# Mutations in a minibinder against a PIN domain-containing protein

The target was a PIN domain-containing protein from Geodermatophilaceae: MRVVADTHALVWFLEADQRLGVRAREVLQHSQQDPDGGIVVSVASRLDLHYLQRAGRFSPADVQRWWAVTEDPSWNISSAAITGAIVAYFDSAELAALRDPWDRLITATAIDLGVQLVSKDRAITAVAETGAVEVIW

The starting binder was: SDDVFDKEPEMGSEDSIAEQLLAVPEHPGLDLLLPLVISSYLDSEEEVEAFVRSAAPRFTPDQLARVRAALPEALARIARKQ

This is the structural model for those sequences.
Amino acid sequence: MRVVADTHALVWFLEADQRLGVRAREVLQHSQQDPDGGIVVSVASRLDLHYLQRAGRFSPADVQRWWAVTEDPSWNISSAAITGAIVAYFDSAELAALRDPWDRLITATAIDLGVQLVSKDRAITAVAETGAVEVIW
Amino acid sequence: SDDVFDKEPEMGSEDSIAEQLLAVPEHPGLDLLLPLVISSYLDSEEEVEAFVRSAAPRFTPDQLARVRAALPEALARIARKQ
């Protein structure tokens, strides 16, 4: 099973933080342990980490450590590049109401991959109510 | 939103747009990404021109060339929003 995680989900999963929803944790664990699946994060999540580092919420060392996980195949966590197919979903009517371009890219990535999205974000959850993507928390 | 992940203020300011573009790691899709971000925050050719003028000192020559190459698609996207 492959799944897309947003920035919150990734960090809380890696830190074993109890703020990660119970179902979110189960899905992420199953995906990470599936050799034919894995956890996917968008390059947009690097931006979220950048802002949180600058805001003093996370140290540069923590941000580097978390993002480095996406570059080491042993974690079964990878980053997704932006493709023309993702851009086509970004432009779709289903995502028009999701105005933050980074959240829209993350959501478009999950739709393109045909997988569930692990997120607590209210704007993403509201878009998911149309049935375009399944959001888990 | 969650207080740990509360994003900082105005994401659409010219300085914030430049900083967002500089923060994204180099990857094969960067040239597709740039027009999406620019056109999501800016609504006219005037705003795009002001952005480029204001932000140019923050970019290396190669980065600025990449931003300028993204402008035709960004402007086309802005026109489609109207």

All structures and effects described here came from a structural model and remain predictions, unverified by experiment.

Step 1. The mutation p.Leu33Arg was predicted to leave the binder's hold on the target much looser than in the starting design. Leu33, in the binder's second helix, had rested against the target's Ile82 and Leu105. With arginine there, the model could not place the binder reliably. A charged group is costly to bury among hydrocarbon side chains, which probably explained the loss.

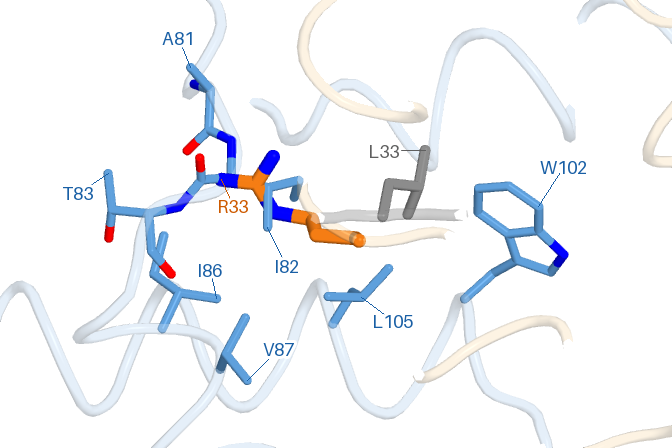
The p.Leu33Arg variant overlaid on the earlier pose near the target's Ile82 and Leu105, with the old side chain gray, the new one orange and target residues blue. Throughout, dashed lines are the polar contacts of just the one model drawn; the description keeps to bonds found in a majority of the models.

Step 2. Our calculations indicated that p.Leu32Phe strongly disfavored complex formation. Leu32, also in the second helix, had lain against the target's Ile82 and Thr83. Phenylalanine met the target's Phe90 instead, and the binder adopted a different pose. The rigid ring may have been too bulky for the original site, even though it was hydrophobic like the leucine it replaced.

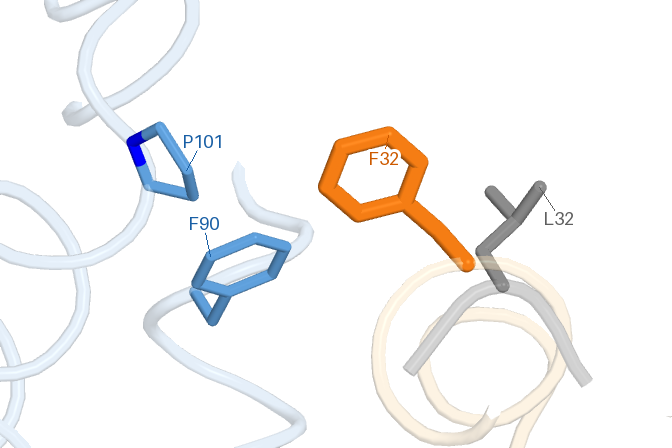
The site of p.Leu32Phe with the target's Phe90 and Pro101, the old binder overlaid on the new pose.

Step 3. For p.Arg77Ala, the predicted result was a large loss of binding relative to the best design so far, still the starting one. Arg77, in the binder's fourth helix, had formed a salt bridge with the target's Asp91. The alanine variant had no dependable pose, suggesting that the binder needed a side chain able to reach this patch.

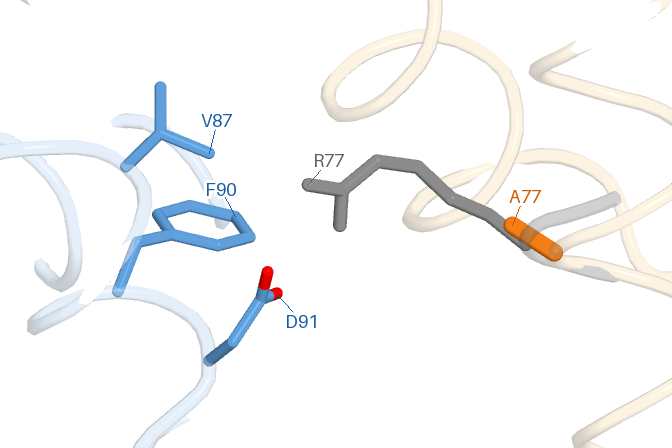
The p.Arg77Ala variant overlaid on the earlier pose, beside the target's Phe90 and Asp91.

Step 4. In the model, p.Leu36Ile left the binder's hold about as it was. Both leucine and isoleucine, at this position in the second helix, contacted the target's Val87 and Phe90. The two residues are isomers that branch at different carbons, and this greasy patch apparently accepted either shape. Leu36 was retained.

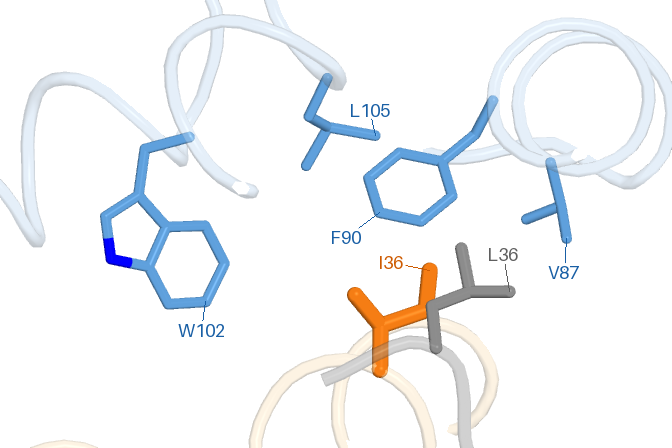
The site of p.Leu36Ile, with the target's Val87 and Phe90.

Step 5. The calculations found p.Glu8Asp roughly neutral toward complex formation. Glu8, in the binder's N-terminal loop, had only grazed the target's Arg57, and the shorter aspartate made no lasting contact with the target. So marginal an interaction had probably contributed little, and Glu8 stayed.

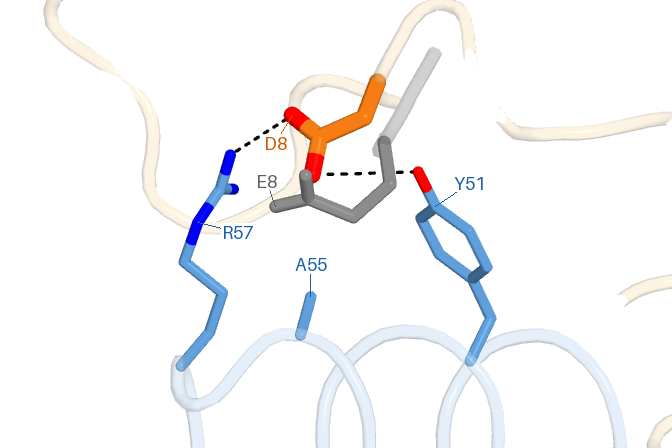
The site of p.Glu8Asp, with the target's Tyr51 and Arg57.

Step 6. Predicted binding of the p.Arg77Glu variant fell far below that of the best design so far. The salt bridge to the target's Asp91 was gone, and the model settled on no reliable arrangement. Glutamate is longer than alanine, but it would bring a negative charge toward another carboxylate, likely turning attraction into repulsion.

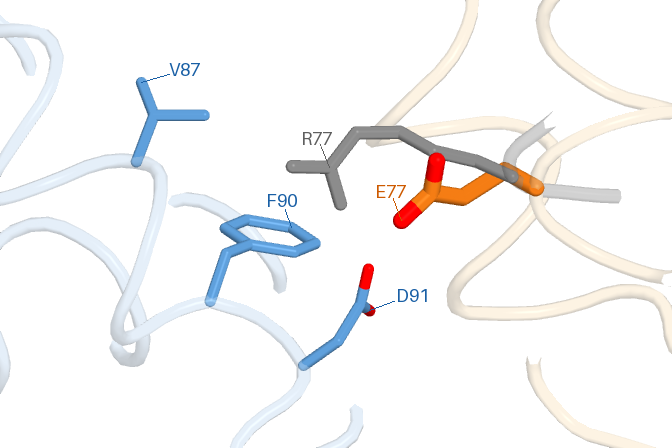
The site of p.Arg77Glu, with the target's Phe90 and Asp91.

Step 7. With p.Ser40Leu, the modelled hold became much looser. The small Ser40, in the binder's second helix, had sat snugly against the target's Pro101. Leucine only brushed the target's Arg99, Pro101 and Arg104. A larger side chain thus gave poorer contact, perhaps because the helix could lie close to the proline only when this residue was small.

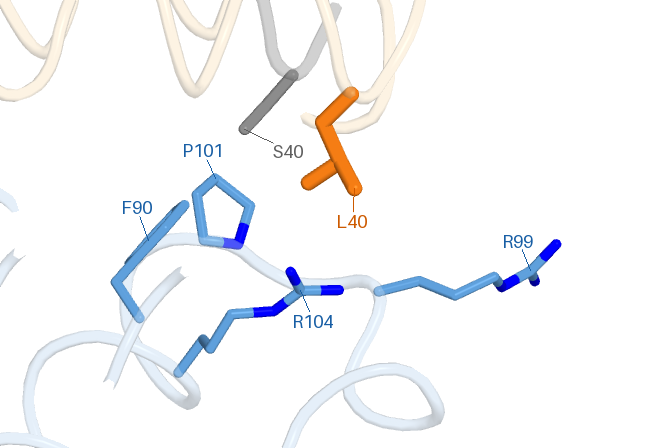
The site of p.Ser40Leu, with the target's Arg99, Pro101 and Arg104.

Step 8. Our calculations indicated that p.Val37Met disfavored complex formation. Valine, in the second helix, had pressed against the target's Trp102. Methionine did too, and the binder's Leu33 even gained contact with the target's Leu47, so the contacts did not explain the decline. Possibly a compact side chain suited the tryptophan ring better than a long, flexible one.

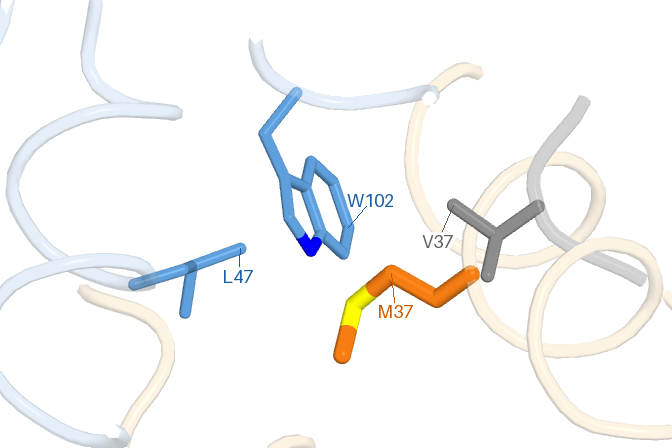
The site of p.Val37Met, with the target's Leu47 and Trp102.

Step 9. The p.Arg77Ser variant showed a large loss in predicted binding. Arginine's pairing with the target's Asp91 disappeared, and the binder's placement became uncertain. Serine can donate a hydrogen bond, but it was presumably too short to bridge the gap, much like alanine.

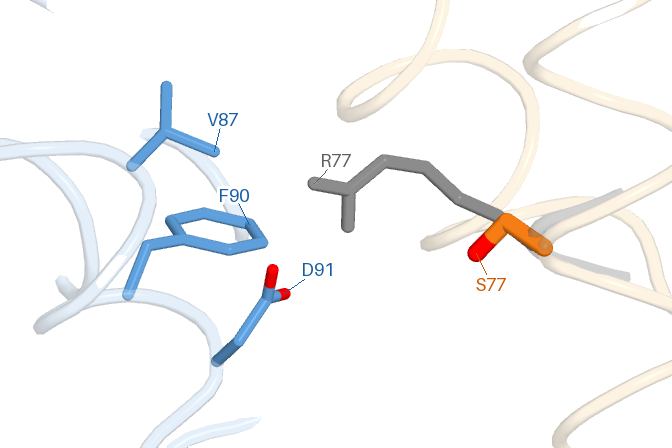
The p.Arg77Ser variant overlaid on the earlier pose, beside the target's Phe90 and Asp91.

Step 10. The mutation p.Leu33Lys was predicted to loosen the hold greatly. Where leucine had nestled against the target's Ile82 and Leu105, lysine gave no trustworthy complex. As with arginine, a partly hydrocarbon side chain apparently could not make up for a charged tip in nonpolar surroundings.

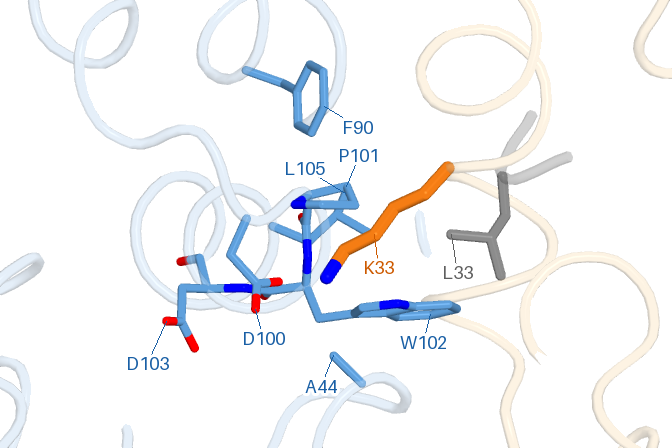
The p.Leu33Lys variant overlaid on the earlier pose, with target residues including Trp102 and Leu105.

Step 11. By our calculations, p.Val37Lys strongly disfavored complex formation. Valine had covered part of the target's Trp102, whereas the lysine variant could not be positioned with confidence. Lysine can interact favorably with aromatic rings, but here its length and charge seemed a poorer fit even than methionine. The starting design remained the best design so far.

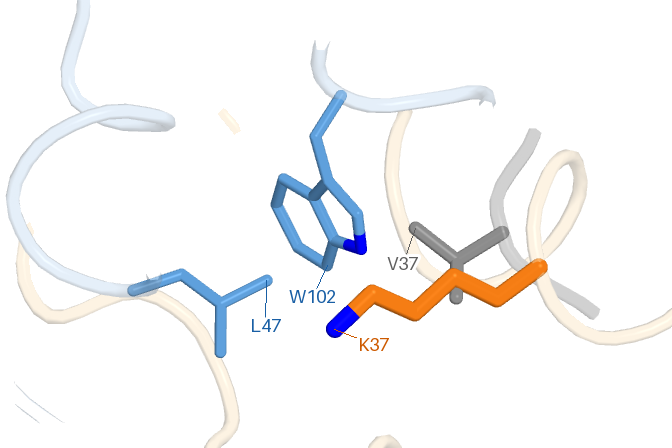
The p.Val37Lys variant overlaid on the earlier pose, beside the target's Leu47 and Trp102.

Step 12. For p.Ala23Val, the predicted result was a large gain in binding. Ala23, in the binder's first helix, had contacted the target's His50, and valine reached both His50 and Arg54. The binder's nearby His27 also gained contact with the target's Arg46 and a hydrogen bond to His50. The extra methyl groups probably filled spare room and helped seat this stretch against the target helix. This variant became the best design so far, and Val23 was carried forward.

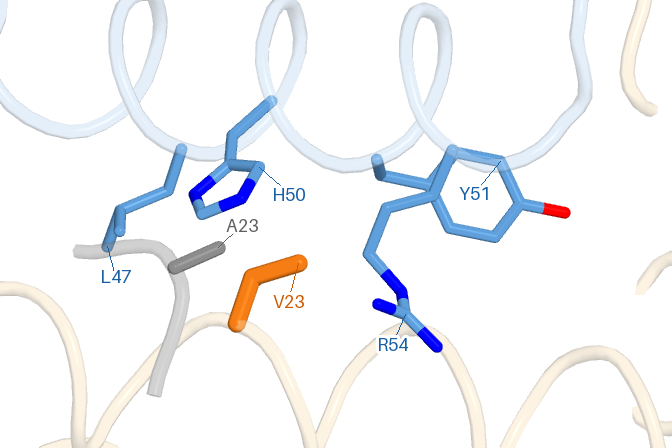
The site of p.Ala23Val, with the target's His50 and Arg54.

Step 13. The mutation p.Gln20Met left the modelled hold much looser than in the Val23 design. Gln20, in the first helix, had lain against the target's Tyr51 and hydrogen-bonded to Trp102. Methionine, which lacks the amide, contacted the target's Leu47 instead, and the pose shifted. The binder's Glu19 moved from the target's Tyr51 to His50, and its Val23 from the target's Arg54 to Arg46, while binder Val24 lost target Trp102. A new backbone hydrogen bond between binder Glu8 and target Tyr51 did not compensate. The glutamine's hydrogen bond had likely kept the helix in register.

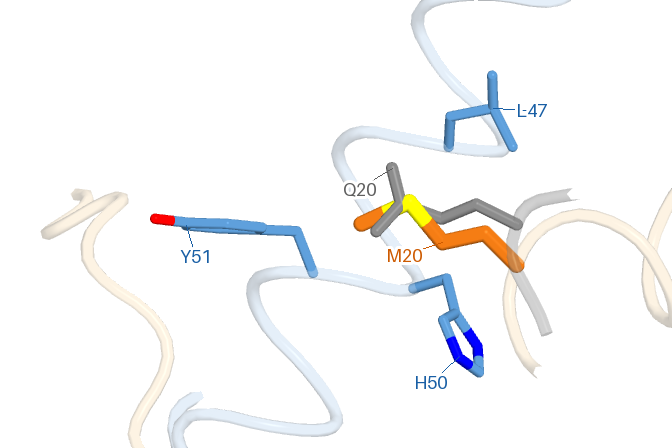
The site of p.Gln20Met with the target's Leu47, His50 and Tyr51, the old binder overlaid on the new pose.

Step 14. Our calculations indicated that p.His27Phe strongly disfavored complex formation. His27, in the loop after the binder's first helix, had touched the target's Arg46 and Leu47 and hydrogen-bonded to His50. Phenylalanine lay against the target's Val43 and Leu47, without that bond. Binder Glu26 also lost target His50, although binder Leu36 picked up target Val87. The histidine's ring nitrogens seemed to matter more here than added hydrophobic surface.

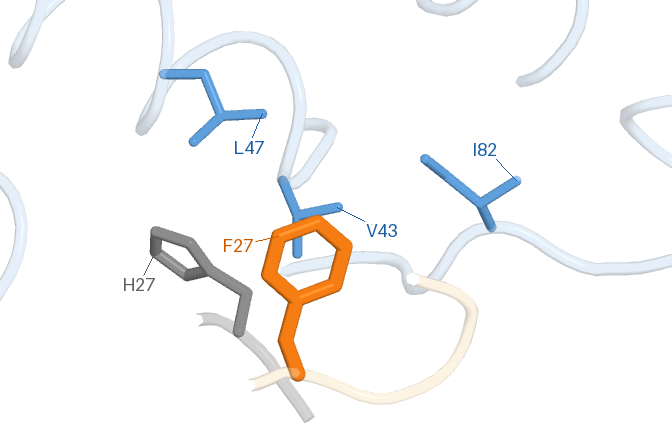
The site of p.His27Phe with the target's Val43 and Leu47, the old binder overlaid on the new pose.

Step 15. Binding of the p.Ser16Phe variant was predicted to improve on the best design so far. Ser16, in the first helix, had scarcely reached the target's Tyr51, whereas phenylalanine settled against it. Contact between the aromatic rings plausibly outweighed the accompanying loss of contact between binder Val23 and target Arg54. Phe16 was carried forward alongside Val23 in the new best design so far.

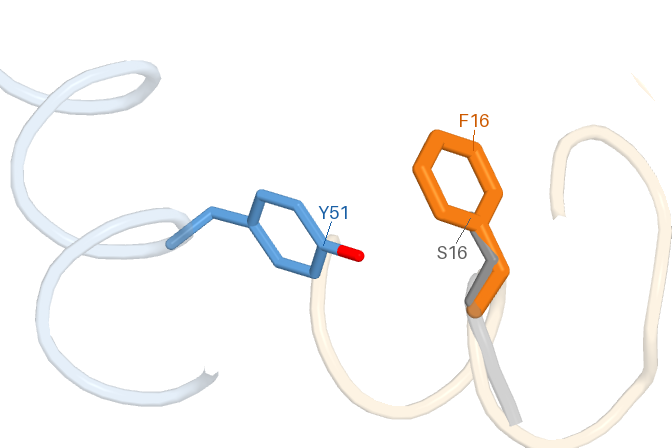
The site of p.Ser16Phe, with the target's Tyr51.

Step 16. With p.Leu33Val, the predicted hold became much looser. In the best design so far, Leu33 contacted the target's Ile82, Trp102 and Leu105, and the shorter valine no longer reached Leu105. Binder Leu36 gained target Val87, but binder His27 lost both its contact with target Arg46 and its hydrogen bond to target His50, and binder Tyr41 lost target Arg99. Being hydrophobic was apparently not enough without leucine's length and shape.

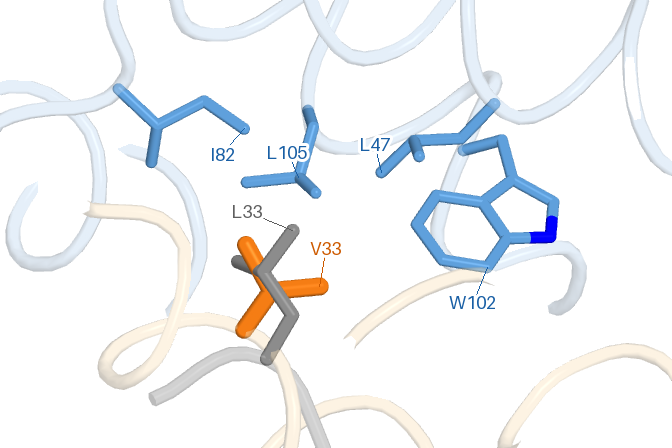
The site of p.Leu33Val, with the target's Ile82, Trp102 and Leu105.

Step 17. The calculations found p.Arg77Tyr roughly neutral toward complex formation. Tyrosine gave up the salt bridge but lay against the target's Phe90 and Asp91, while the binder's Arg80 took over the pairing with Asp91. Elsewhere, binder Val23 traded target Leu47 for Arg54, binder Leu36 replaced Leu33 at target Leu105, and binder Leu30 lost target Val43. The ring's contact and the substitute salt bridge may explain why tyrosine was tolerated when alanine, serine and glutamate were not. Arg77 was retained.

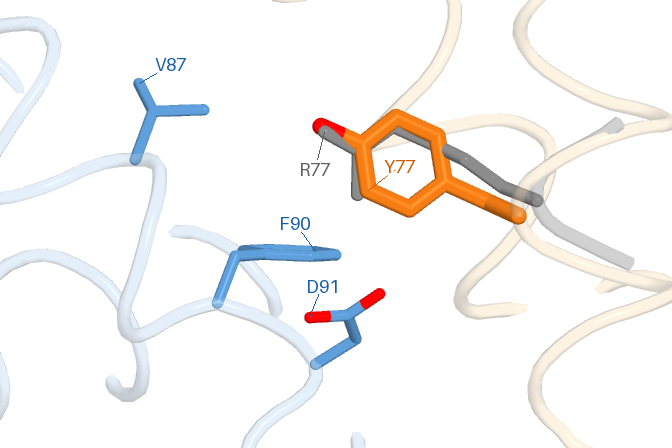
The site of p.Arg77Tyr, with the target's Phe90 and Asp91.

Step 18. For p.Leu33Thr, the predicted result was a large loss of binding. Threonine still touched the target's Ile82, Trp102 and Leu105, so the identity of its neighbors did not explain this. Binder Leu36 and Val37 gained the target's Val87 and Pro101, respectively, while binder Glu10 lost its salt bridge to target Arg57. Like valine, threonine is short and branched near the backbone, and it probably filled the site poorly while also burying a hydroxyl group.

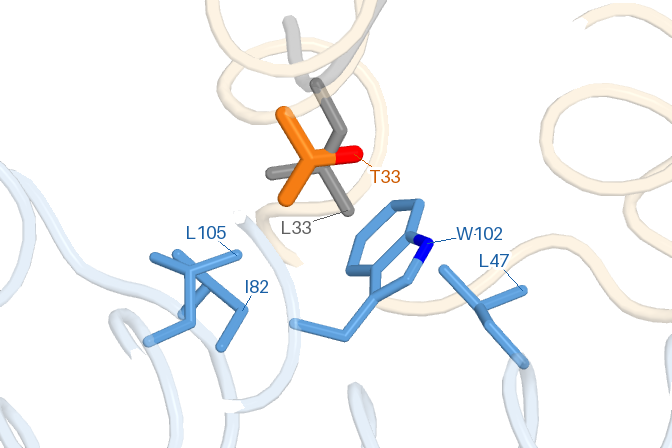
The site of p.Leu33Thr, with the target's Ile82, Trp102 and Leu105.

Step 19. The mutation p.Phe16Trp was predicted to loosen the hold relative to the best design so far. Tryptophan kept phenylalanine's contact with the target's Tyr51 and extended to Pro101, but the binder's Met11 lost contact with the target's Arg99. The larger ring may have crowded the neighboring binder loop, and Phe16 was kept.

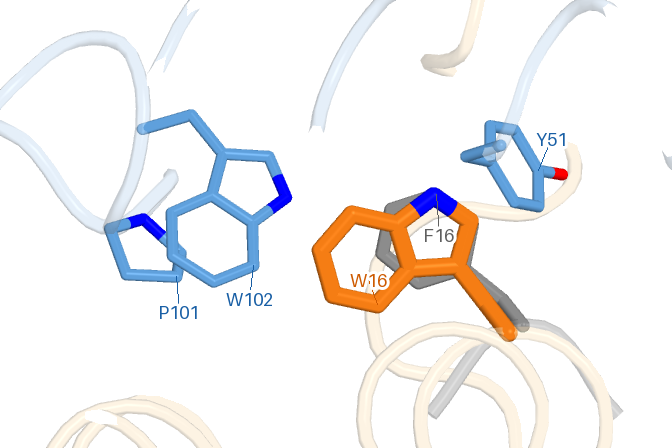
The site of p.Phe16Trp, with the target's Tyr51 and Pro101.

The best design overall was p.Ser16Phe/p.Ala23Val, which had a confidently modelled interface and was predicted to bind far better than the starting design. Its sequence was: SDDVFDKEPEMGSEDFIAEQLLVVPEHPGLDLLLPLVISSYLDSEEEVEAFVRSAAPRFTPDQLARVRAALPEALARIARKQ

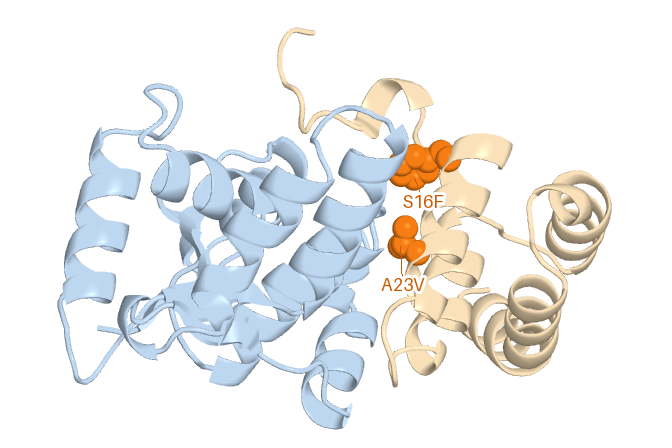
The final complex, with the target pale blue, the binder pale orange and the side chains from p.Ser16Phe/p.Ala23Val as orange spheres.

Taken together, the predictions favored closely fitted nonpolar residues on the binder's second helix. Leucine at 33 suited the target's Ile82, Trp102 and Leu105, a compact valine at 37 suited Trp102, and a small serine at 40 suited Pro101. Position 36 accepted leucine or isoleucine beside the target's Phe90, and position 32 did better with leucine than with phenylalanine.

Along the first helix and the following loop, the predictions favored phenylalanine at 16 against the target's Tyr51 and valine at 23 against Leu47 and His50. They also favored hydrogen-bonding residues at 20 and 27, with glutamine addressing the target's Trp102 and histidine its His50. Near the target's Asp91, position 77 needed arginine, or tyrosine with the binder's Arg80 supplying the charge. In the N-terminal loop, binder Phe5 sat among the target's Val11, Trp12, Leu52 and Phe58, and binder Lys7 paired with the target's Asp48 and Asp100, though neither position was tested.

The changes to avoid, according to the model, were positive charge at binder positions 33 and 37, short branched residues at 33, nonpolar replacements at 20 and 27, and small or acidic residues at 77. Extra bulk was favored at 16 and 23, where there seemed to be room, but not at 32, 37 or 40, nor beyond phenylalanine at 16.